Engineer: The target is a ubiquitin-like protease family profile domain-containing protein from Setaria, with this sequence: MGTGSCSTSTSTGEKKGEEWVLSHGDVVLIRSDLAILRGPRFINDRLIAFYFAHLSADLGDDLLLLPPSIPYLLYNLPDPASIAEPLRLASRRLVLLPVNDNPDASVPEGGSHWTLLVIDNTTSPSGPRFVHHDSIRGAPNLPVASHLADALRPLLQSDSRSRATVPVVEGPTPMQPNGYDCGVYVMAIARAICGWWKSGHGGHRGGDWFEAVGREVNADSVKAMRGELLQLINTLIQDKAKASSTSEGNKTSNTD

The starting minibinder is: MTEEEYFDVFEEMLKRNGFDPKNLSPRVQVQLVDGLIDLSPDISEEEKKEYKKAAAKYLRKKQQ

Backbone model:
């Protein structure tokens, strides 16, 4: 038996050990975030933020993946245009925005459903469009996504004549077979879009990501993705531990 | 900065953007603060990591 506080009472050491398990980019993950991946549980905003940061690491400036905190903030501000200007949404080719189904800050509990809104600036000369992906039949989150699109539409146009024609399109989306995988569908769709983009399919090639999403995103690949994310996180934890050990072992300039 | 200094910054961030912390659940406060940290021109990319760690502690403090 260890000390009287370590095994039965949630000691101070246990609180320190659960503070965080990985800092990757701007995202901090804690132990309970990893537990979500193992179970049939709703994906939270931190896991989506982590994976979007991971996908972003080898992308150029043309494809922007936003963490969920930004669409949430923009939904709740009275004038999002001023705070969103540094994102340069109109100059990006694609922008991916995760959208929660209950984003209203005045409601104390958030929603459990995640969808993906894409700003598509690749459709020249027809002009930009919003594409919404909802893995639940009937696209129940389209009204929330449309509200966000309305708030952002002014940022996408410098010419007032075309402002009223930036449409919201519900994109073809594989349907989730259970009630808890919508956040994994968001991450899987984002992965498919990034893969499509990197293979050289920018919008001027006469296509979009719809076929890639339909081919790559399904119940089996989504089910496998929880394990893939766990393995990715564990690898990143191991890599940071090795970097610390290597730096310590190679320190010969000051002492030896 | 100390933990309490970060918490004061978070409350000021909320108030400056028209959010009254008294009217928001702890979870909502942290979600908004995360977005404000992400978009802040006054916080460097390196500093954002420390702000995000403090925001996680803020949630625990507010839930007590």
């Amino acid at each position: 038996m260890g000390t009287g506080s370590c095994s039965t009472s949630t000691s101070t050491g246990e609180k320190k050990g659960e503070e965080w398990v990985l800092s990757h980019g701007d995202v901090v993950l804690i132990r309970s975030d990893l537990a979500i991946l193992r179970g049939p549980r709703f994906i939270n905003d931190r896991l989506i933020a982590f994976y979007f940061a991971h996908l972003s690491a080898d992308l150029g400036d043309d494809l922007l993946l936003l963490p969920p905190s930004i669409p949430y903030l923009l939904y709740n501000l009275p004038d999002p245009a001023s705070i969103a200007e540094p994102l340069r949404l109109a100059s990006r080719r694609l922008v991916l925005l995760p959208v929660n189904d209950n984003p209203d800050a005045s409601v104390p509990e958030g929603g459990s459903h995640w969808t993906l809104l894409v700003i598509d600036n690749t459709t020249s000369p027809s002009g930009p469009r919003f594409v919404h992906h909802d893995s639940i039949r009937g696209a129940p989150n389209l009204p929330v996504a449309s509200h966000l699109a309305d708030a952002l539409r002014p940022l996408l146009q410098s010419d007032s004549r075309s402002r009223a024609t930036v449409p919201v399109v519900e994109g073809p989306t594989p349907m989730q077979p259970n009630g808890y995988d919508c956040g994994v569908y968001v991450m899987a769709i984002a992965r498919a879009i990034c893969g499509w983009w990197k293979s050289g399919h920018g919008g001027h090639r006469g296509g979009d990501w719809f076929e890639a999403v339909g081919r790559e995103v399904n119940a089996d690949s989504v089910k496998a993705m929880r394990g893939e994310l766990l393995q990715l996180i564990n690898t990143l934890i191991q890599d940071k531990a090795k970097a610390s050990s290597t730096s310590e072992g190679n320190k010969t300039s000051n002492t030896d | 900065m100390t933990e309490e200094e970060y918490f004061d910054v978070f409350e000021e961030m909320l108030k400056r953007n028209g959010f009254d912390p008294k009217n928001l659940s702890p979870r909502v406060q942290v979600q908004l603060v995360d977005g404000l940290i992400d978009l802040s021109p006054d916080i460097s990319e390196e500093e954002k990591k420390e702000y995000k760690k403090a925001a996680a502690k803020y949630l625990r403090k507010k839930q007590q």

Analyst: All structures and binding effects here are computed rather than measured.

Engineer: What does the swap Ala56→Met do in the binder's third helix?

Analyst: Ala56 has no lasting contact with the target. The swap is expected to help, so this mutant becomes the reference, the design that further swaps are made on and compared with. Met56 lies against target Trp20, Val28 and Ile30, and binder Arg60 gains a salt bridge to target Glu18. The longer nonpolar side chain probably covers a hydrophobic patch that alanine cannot reach.

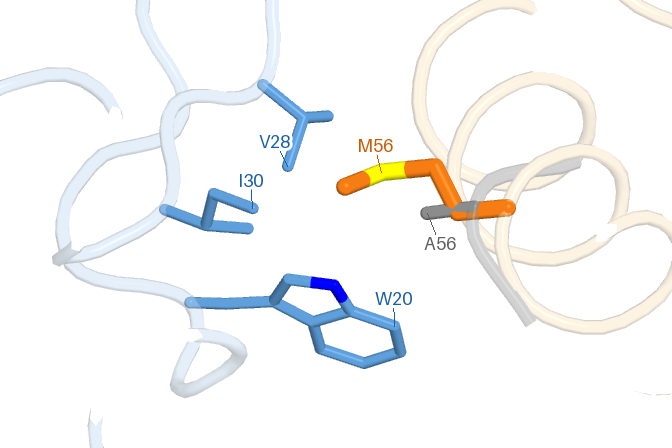
Ala56→Met, with the old side chain gray, the new one orange, and target Trp20, Val28 and Ile30 blue. Here and below, any dashes link polar atoms that lie close in one sampled model; only those that persist from model to model count as bonds in the text.

Engineer: And Gly35→Pro, in the second helix?

Analyst: Gly35 only grazes target Ser69 and Leu73. Computed binding goes down, and glycine stays. Proline presses against target Ser69, Ile70 and Leu73, but binder Asp38 loses its hydrogen bond to Ser69, and both it and binder Leu39 leave Ile70. Proline lacks the backbone hydrogen that a helix needs, and its ring may also push the neighbours away.

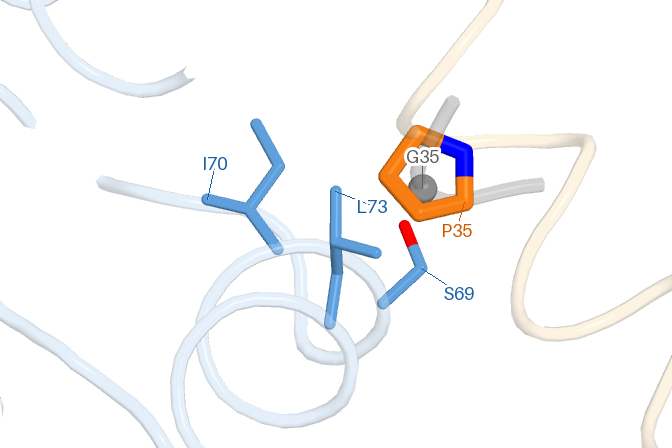
Gly35→Pro beside target Ser69, Ile70 and Leu73.

Engineer: What about Phe19→Tyr and Leu24→Phe in the binder's loop, with Arg27→Asn in the second helix?

Analyst: Phe19 rests on target Leu73, Asn76 and Leu77, Leu24 meets target Ala105, and Arg27 brushes target Glu109. Predicted binding is reduced, so none is kept. The binder shifts, Tyr19 retains only Leu77, and neither Phe24 nor Asn27 holds a contact. Poorer loop packing is a plausible cause, though no single swap can be blamed.

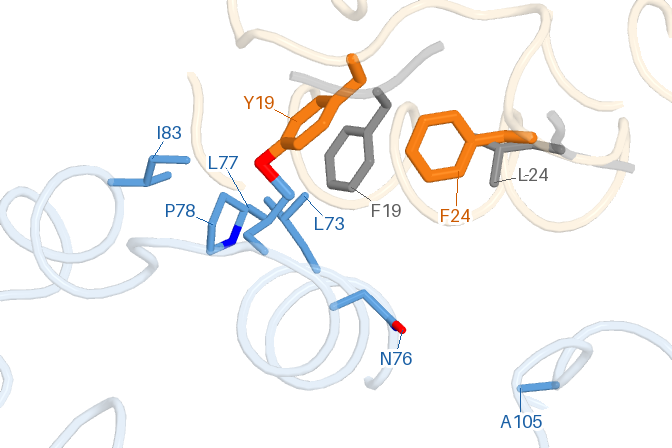
Phe19→Tyr and Leu24→Phe, with target residues including Leu73, Asn76, Leu77 and Ala105.

Engineer: How does Gly35→Arg fare?

Analyst: The glycine sits just within reach of target Ser69 and Leu73. This swap is expected to hurt badly, and the reference stands. The mutant has no reliable modelled pose, so its contacts are unknown. I infer that a long, charged side chain finds no room against this target helix.

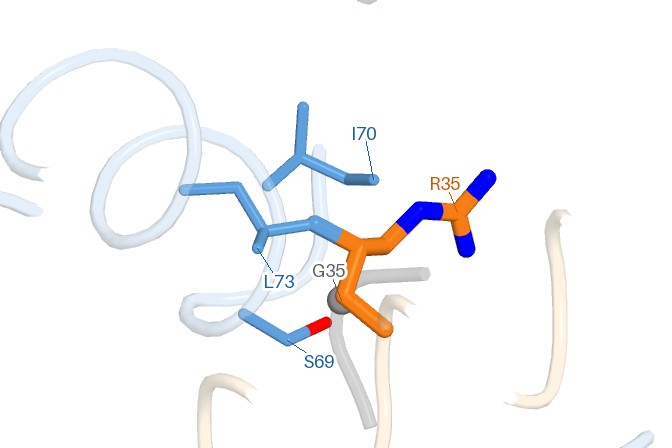
Gly35→Arg with target Ser69, Ile70 and Leu73.

Engineer: What happens with Leu32→Ser, about a turn earlier on that binder helix?

Analyst: Leu32 nestles against target Tyr72 and Leu73. Computed binding drops sharply, so leucine is retained. Ser32 keeps only a faint touch on Leu73. Binder Val28 picks up Tyr72 and binder Asp34 reaches target Ser69, but these apparently cannot replace the nonpolar surface that leucine buries.

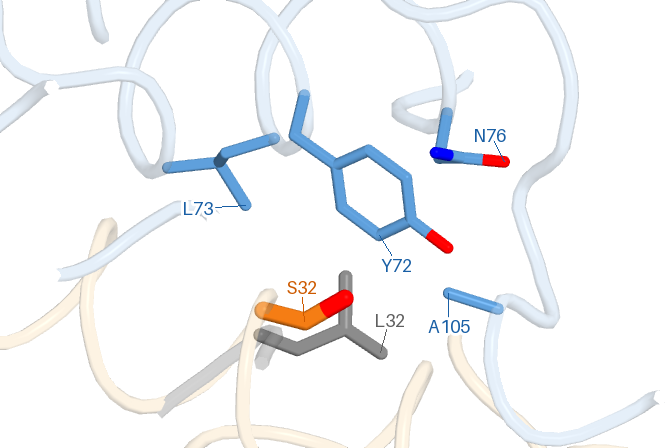
Leu32→Ser near target Tyr72, Leu73, Asn76 and Ala105.

Engineer: And Asp34→Ile, also in the second helix?

Analyst: Asp34 hardly reaches target Ser69. Predicted binding is improved, and the reference now carries Ile34 along with Met56. Isoleucine settles against Ser69, binder Asp38 gains target Pro67, and binder Glu45 now meets target Gly25 and Asp26 without its earlier close approach of like charges. Binder Leu39 loses target Ile70, and Met56 loses target Val28. Replacing a charge that is costly to bury with a nonpolar group may explain the net gain.

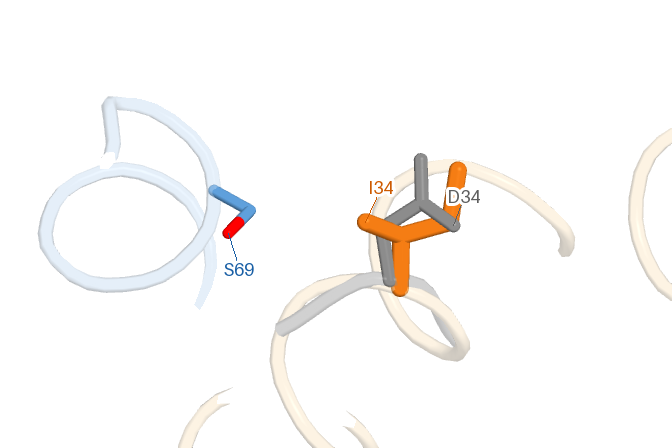
Asp34→Ile next to target Ser69.

Engineer: What does Arg27→Met do?

Analyst: In this reference, Arg27 has no persistent partner on the target. Predicted binding is unchanged, and the swap is set aside. Methionine reaches target Cys6, near the start of that chain, but the contact seems to add little.

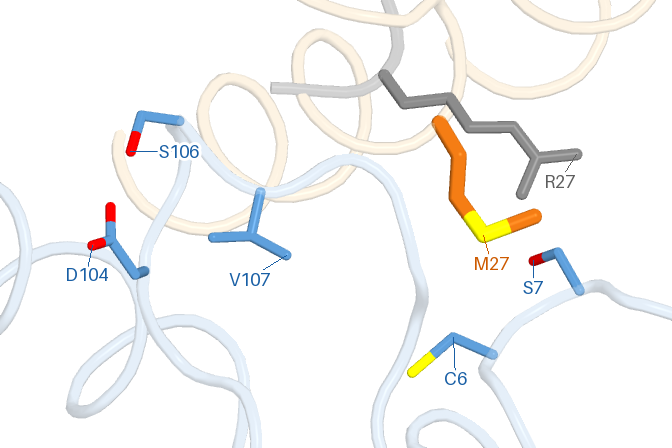
Arg27→Met with target Cys6, Ser7, Asp104, Ser106 and Val107.

Engineer: How about Gly35→Ser?

Analyst: Gly35 now skims target Ser69, Ile70 and Leu73. Serine is expected to hurt, so glycine remains. Ser35 hydrogen-bonds to Ser69 and leans on Ile70, but the binder moves. Despite some added contacts elsewhere, binder Gln31, Ile34 and Asp38 lose their packing against target Tyr72, Ser69 and Pro67 respectively, and binder Arg27 nears the like charge of target Arg46. As with proline and arginine, the likely problem is limited room.

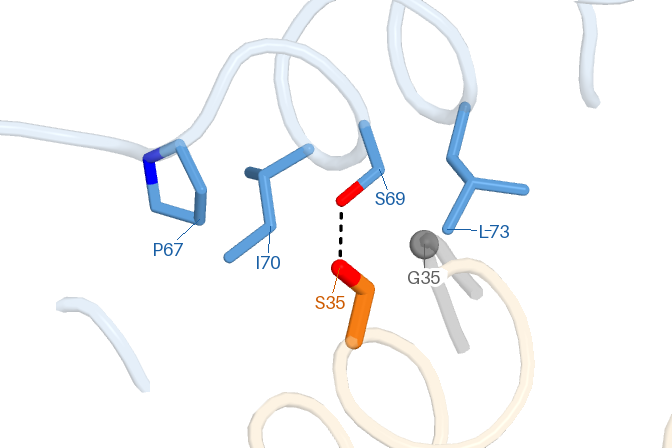
Gly35→Ser among target Pro67, Ser69, Ile70 and Leu73.

Engineer: What comes of Met56→Lys?

Analyst: Met56 currently lies against target Trp20. Computed binding holds about level, and the reference keeps methionine. Lys56 hydrogen-bonds to target Ser23 and the backbone of target Gly25, while touching target Asp26 and Val28. The binder repositions, with its Phe19 trading target Asn76 for Tyr72, among other exchanges. The new polar contacts seem to roughly balance what is given up.

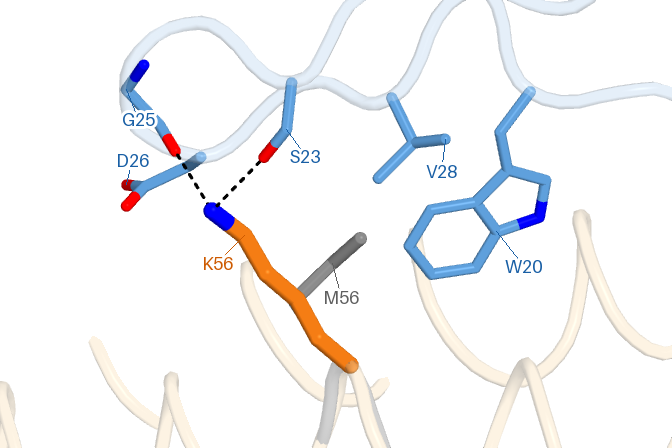
Met56→Lys, with the old binder laid onto the new pose, beside target Trp20, Ser23, Gly25, Asp26 and Val28.

Engineer: And Arg27→Gln?

Analyst: The arginine has no stable target contact to lose. This swap is expected to make little difference and is not adopted. Glutamine finds no partner either, which suggests that the positive charge here is dispensable.

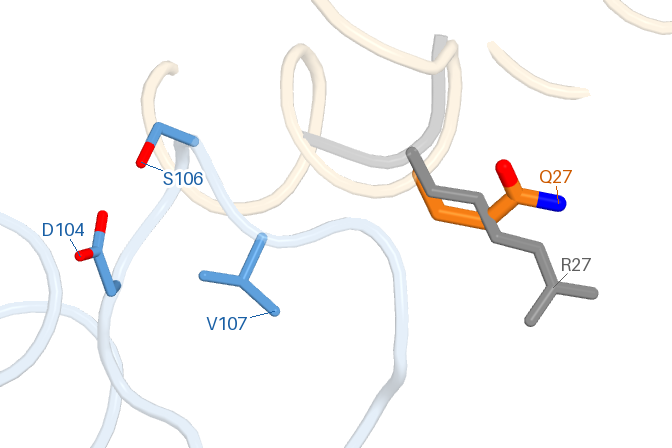
Arg27→Gln with target Asp104, Ser106 and Val107.

Engineer: Suppose Arg27→Leu and Gly35→Ala come together with Lys53→Glu in the third helix?

Analyst: Arg27 is unengaged, Gly35 lightly touches target Ser69, Ile70 and Leu73, and Lys53 lies across target Trp20 and Val28. Predicted binding is about the same, leaving the reference in place. In a shifted pose, Leu27 meets target Ile30 and Arg46, Ala35 meets Ser69, and Glu53 lets go of the target. Gains may offset losses, so alanine at 35 looks tolerable in this company, but its own effect is unknown.

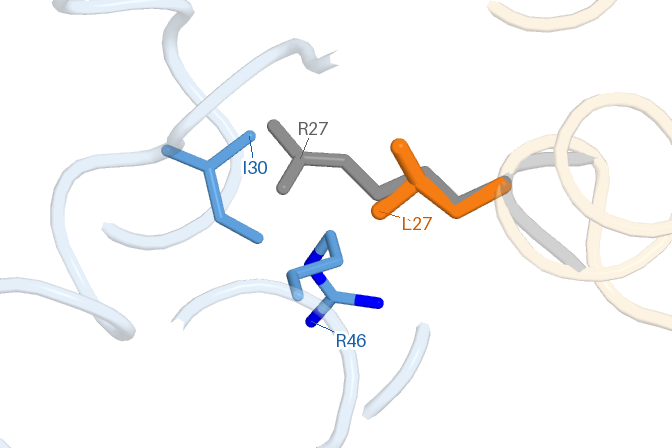
Arg27→Leu, with the old binder laid onto the new pose, near target Ile30 and Arg46.

Engineer: What about Gln31→Asn in the second helix, plus Lys48→Gln and Lys53→Gly in the third?

Analyst: Gln31 rests on target Tyr72 and hydrogen-bonds to it, Lys48 touches target Asp26, and Lys53 covers target Trp20 and Val28. Predicted binding is greatly reduced, and all three swaps are dropped. The shorter Asn31 still touches Tyr72 but loses the hydrogen bond, while Gln48 stays on Asp26. Gly53 scarcely reaches Trp20, which binder Met56 also loses. The missing bond, less positive charge near Asp26 and a helix loosened by glycine could each contribute.

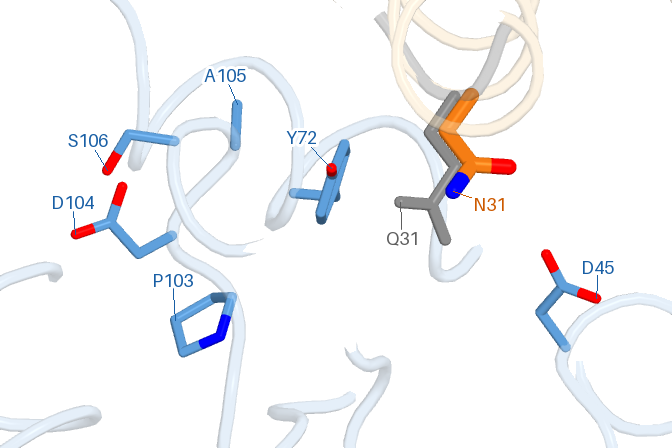
Gln31→Asn with target residues including Asp45, Tyr72 and Ala105.

Engineer: How does Lys53→Ile do alone?

Analyst: The lysine contacts target Trp20 and Val28. Computed binding shows no real change, so Lys53 stays. Isoleucine keeps only Trp20, and binder Met56 comes off that ring. Position 53 apparently does not require a positive charge.

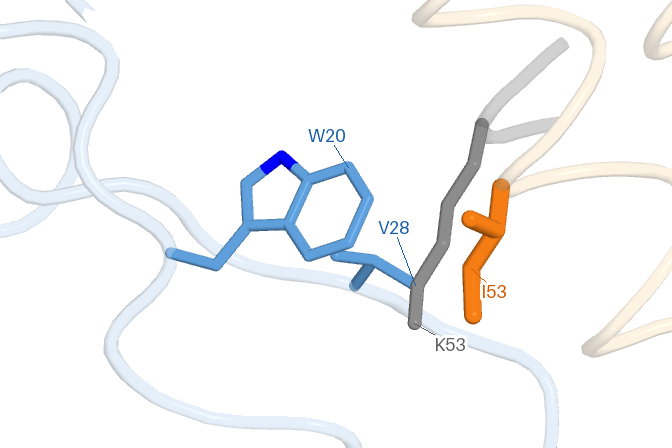
Lys53→Ile beside target Trp20 and Val28.

Engineer: What if Arg27→Met and Met56→Lys are combined with Val30→Tyr in the second helix?

Analyst: Neither Arg27 nor Val30 holds a target contact, and Met56 rests on target Trp20. Computed binding goes up, and all three swaps enter the reference. The binder takes a shifted pose, with Met27 against target Val28 and Arg46. Tyr30 lies over target Asp26 and Val28 and hydrogen-bonds to the Asp26 backbone. Lys56 bonds to target Ser23 and the Gly25 backbone, and binder Gln31 gains a hydrogen bond to Arg46.

Met27 and Lys56 are each neutral alone, which points to the tyrosine, whose ring and hydroxyl offer both packing and hydrogen bonding. It never appears alone, however, so the gain may need the combination.

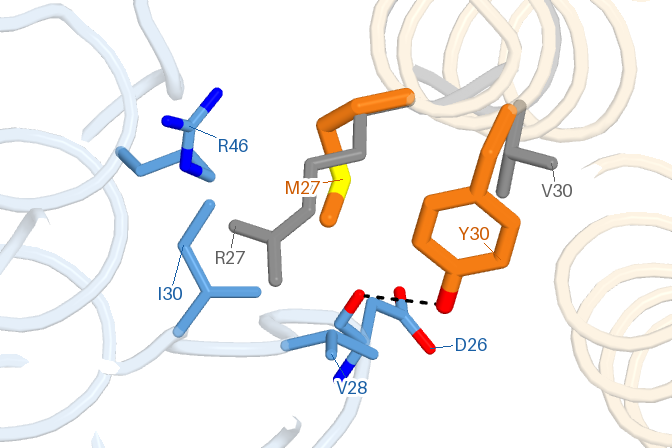
Arg27→Met and Val30→Tyr, with the old binder laid onto the new pose, near target Asp26, Val28, Ile30 and Arg46.

Engineer: What does Gln31→Glu do from there?

Analyst: Gln31 now hydrogen-bonds to target Asp45 and Arg46 and leans on the latter. Predicted binding is essentially unchanged, and glutamine is kept. Glu31 forms a salt bridge with Arg46 but also brings its negative charge close to Asp45. Attraction and repulsion probably cancel.

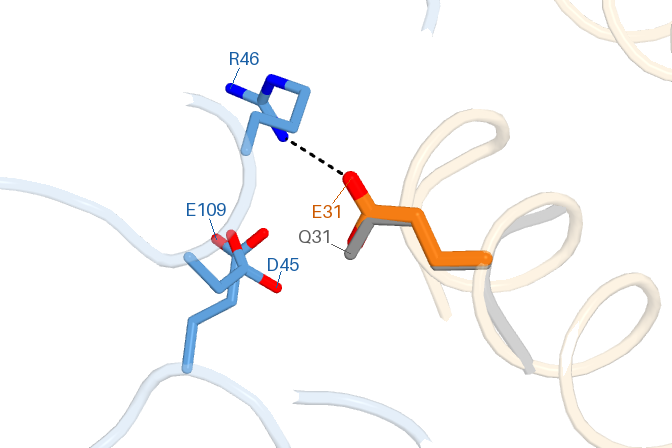
Gln31→Glu with target Asp45, Arg46 and Glu109.

Engineer: And Asp38→Glu, further along the second helix?

Analyst: Asp38 sits near the like charge of target Asp26. The swap is expected neither to help nor to hurt, so the reference holds. Glu38 avoids that close approach and just brushes target Ile70 and Pro86. The repulsion may cost little to begin with.

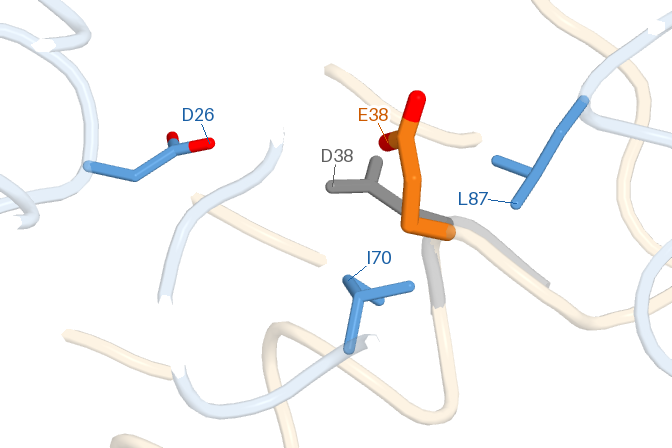
Asp38→Glu near target Asp26, Ile70 and Leu87.

Engineer: How about Leu36→Ile and Leu39→Ser in the second helix, with Lys52→Tyr in the third?

Analyst: Leu36 sits on target Leu73, Leu39 fits among target Ile70, Leu73, Ile83 and Leu87, and Lys52 forms a salt bridge with target Asp26. Computed binding falls steeply, and none is carried forward. Ile36 only grazes Leu73, Ser39 keeps just Ile83 and Leu87, and Tyr52 touches Asp26 without the salt bridge. Binder Phe19 also loses target Leu77. Thinner hydrophobic packing and the lost charge pair are likely causes, but their shares cannot be separated.

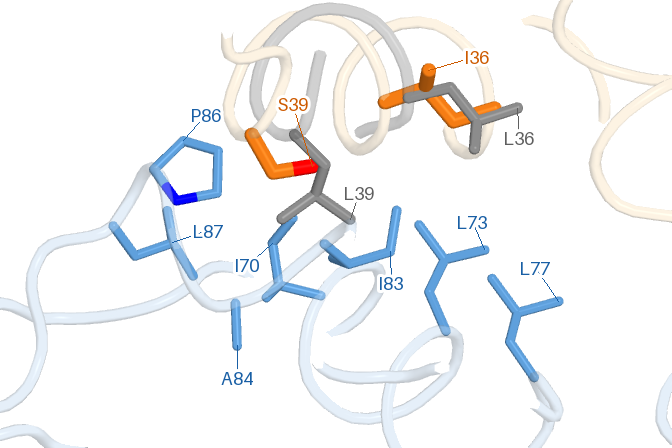
Leu39→Ser and Leu36→Ile with target residues including Ile70, Leu73, Ile83 and Leu87.

Engineer: Which design ranks highest overall?

Analyst: The current reference, with Met27, Tyr30, Ile34 and Lys56. Its predicted binding is greatly improved over the start, and its interface is modelled with confidence. Its sequence is: MTEEEYFDVFEEMLKRNGFDPKNLSPMVQYQLVIGLIDLSPDISEEEKKEYKKAAKKYLRKKQQ

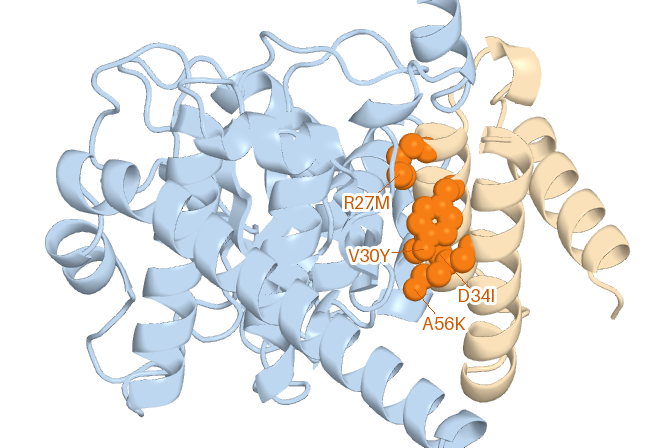
The whole final complex, with the target pale blue, the binder pale orange and side chains that differ from the start as orange spheres.

Engineer: What does this target want from a binder?

Analyst: The predictions favor large nonpolar side chains at binder positions 19, 32, 36 and 39, covering the target surface formed by Ile70, Tyr72, Leu73, Leu77, Ile83 and Leu87. The case is clearest for binder Leu32, since the others change only in combinations. They also favor isoleucine over aspartate at binder position 34, and glycine at 35.

Around target Ser23, Gly25, Asp26 and Val28, they favor side chains that combine reach with hydrogen bonding or positive charge, as binder Tyr30, Lys52 and Lys56 do. Methionine also serves at 56, where alanine seems too short. In the final model, binder Gln31 bridges target Asp45 and Arg46, while binder Leu59, Arg60 and Gln63 gather at target Trp20. Binder positions 27, 38 and 53 tolerate the single swaps made there.

The predictions argue against proline, serine or arginine at binder position 35, and against a small polar residue at 32. Less certainly, because these swaps come in groups, they disfavor serine at 39, asparagine at 31, glycine at 53, bulkier loop residues at 19 and 24, and removing the binder's lysines beside target Asp26.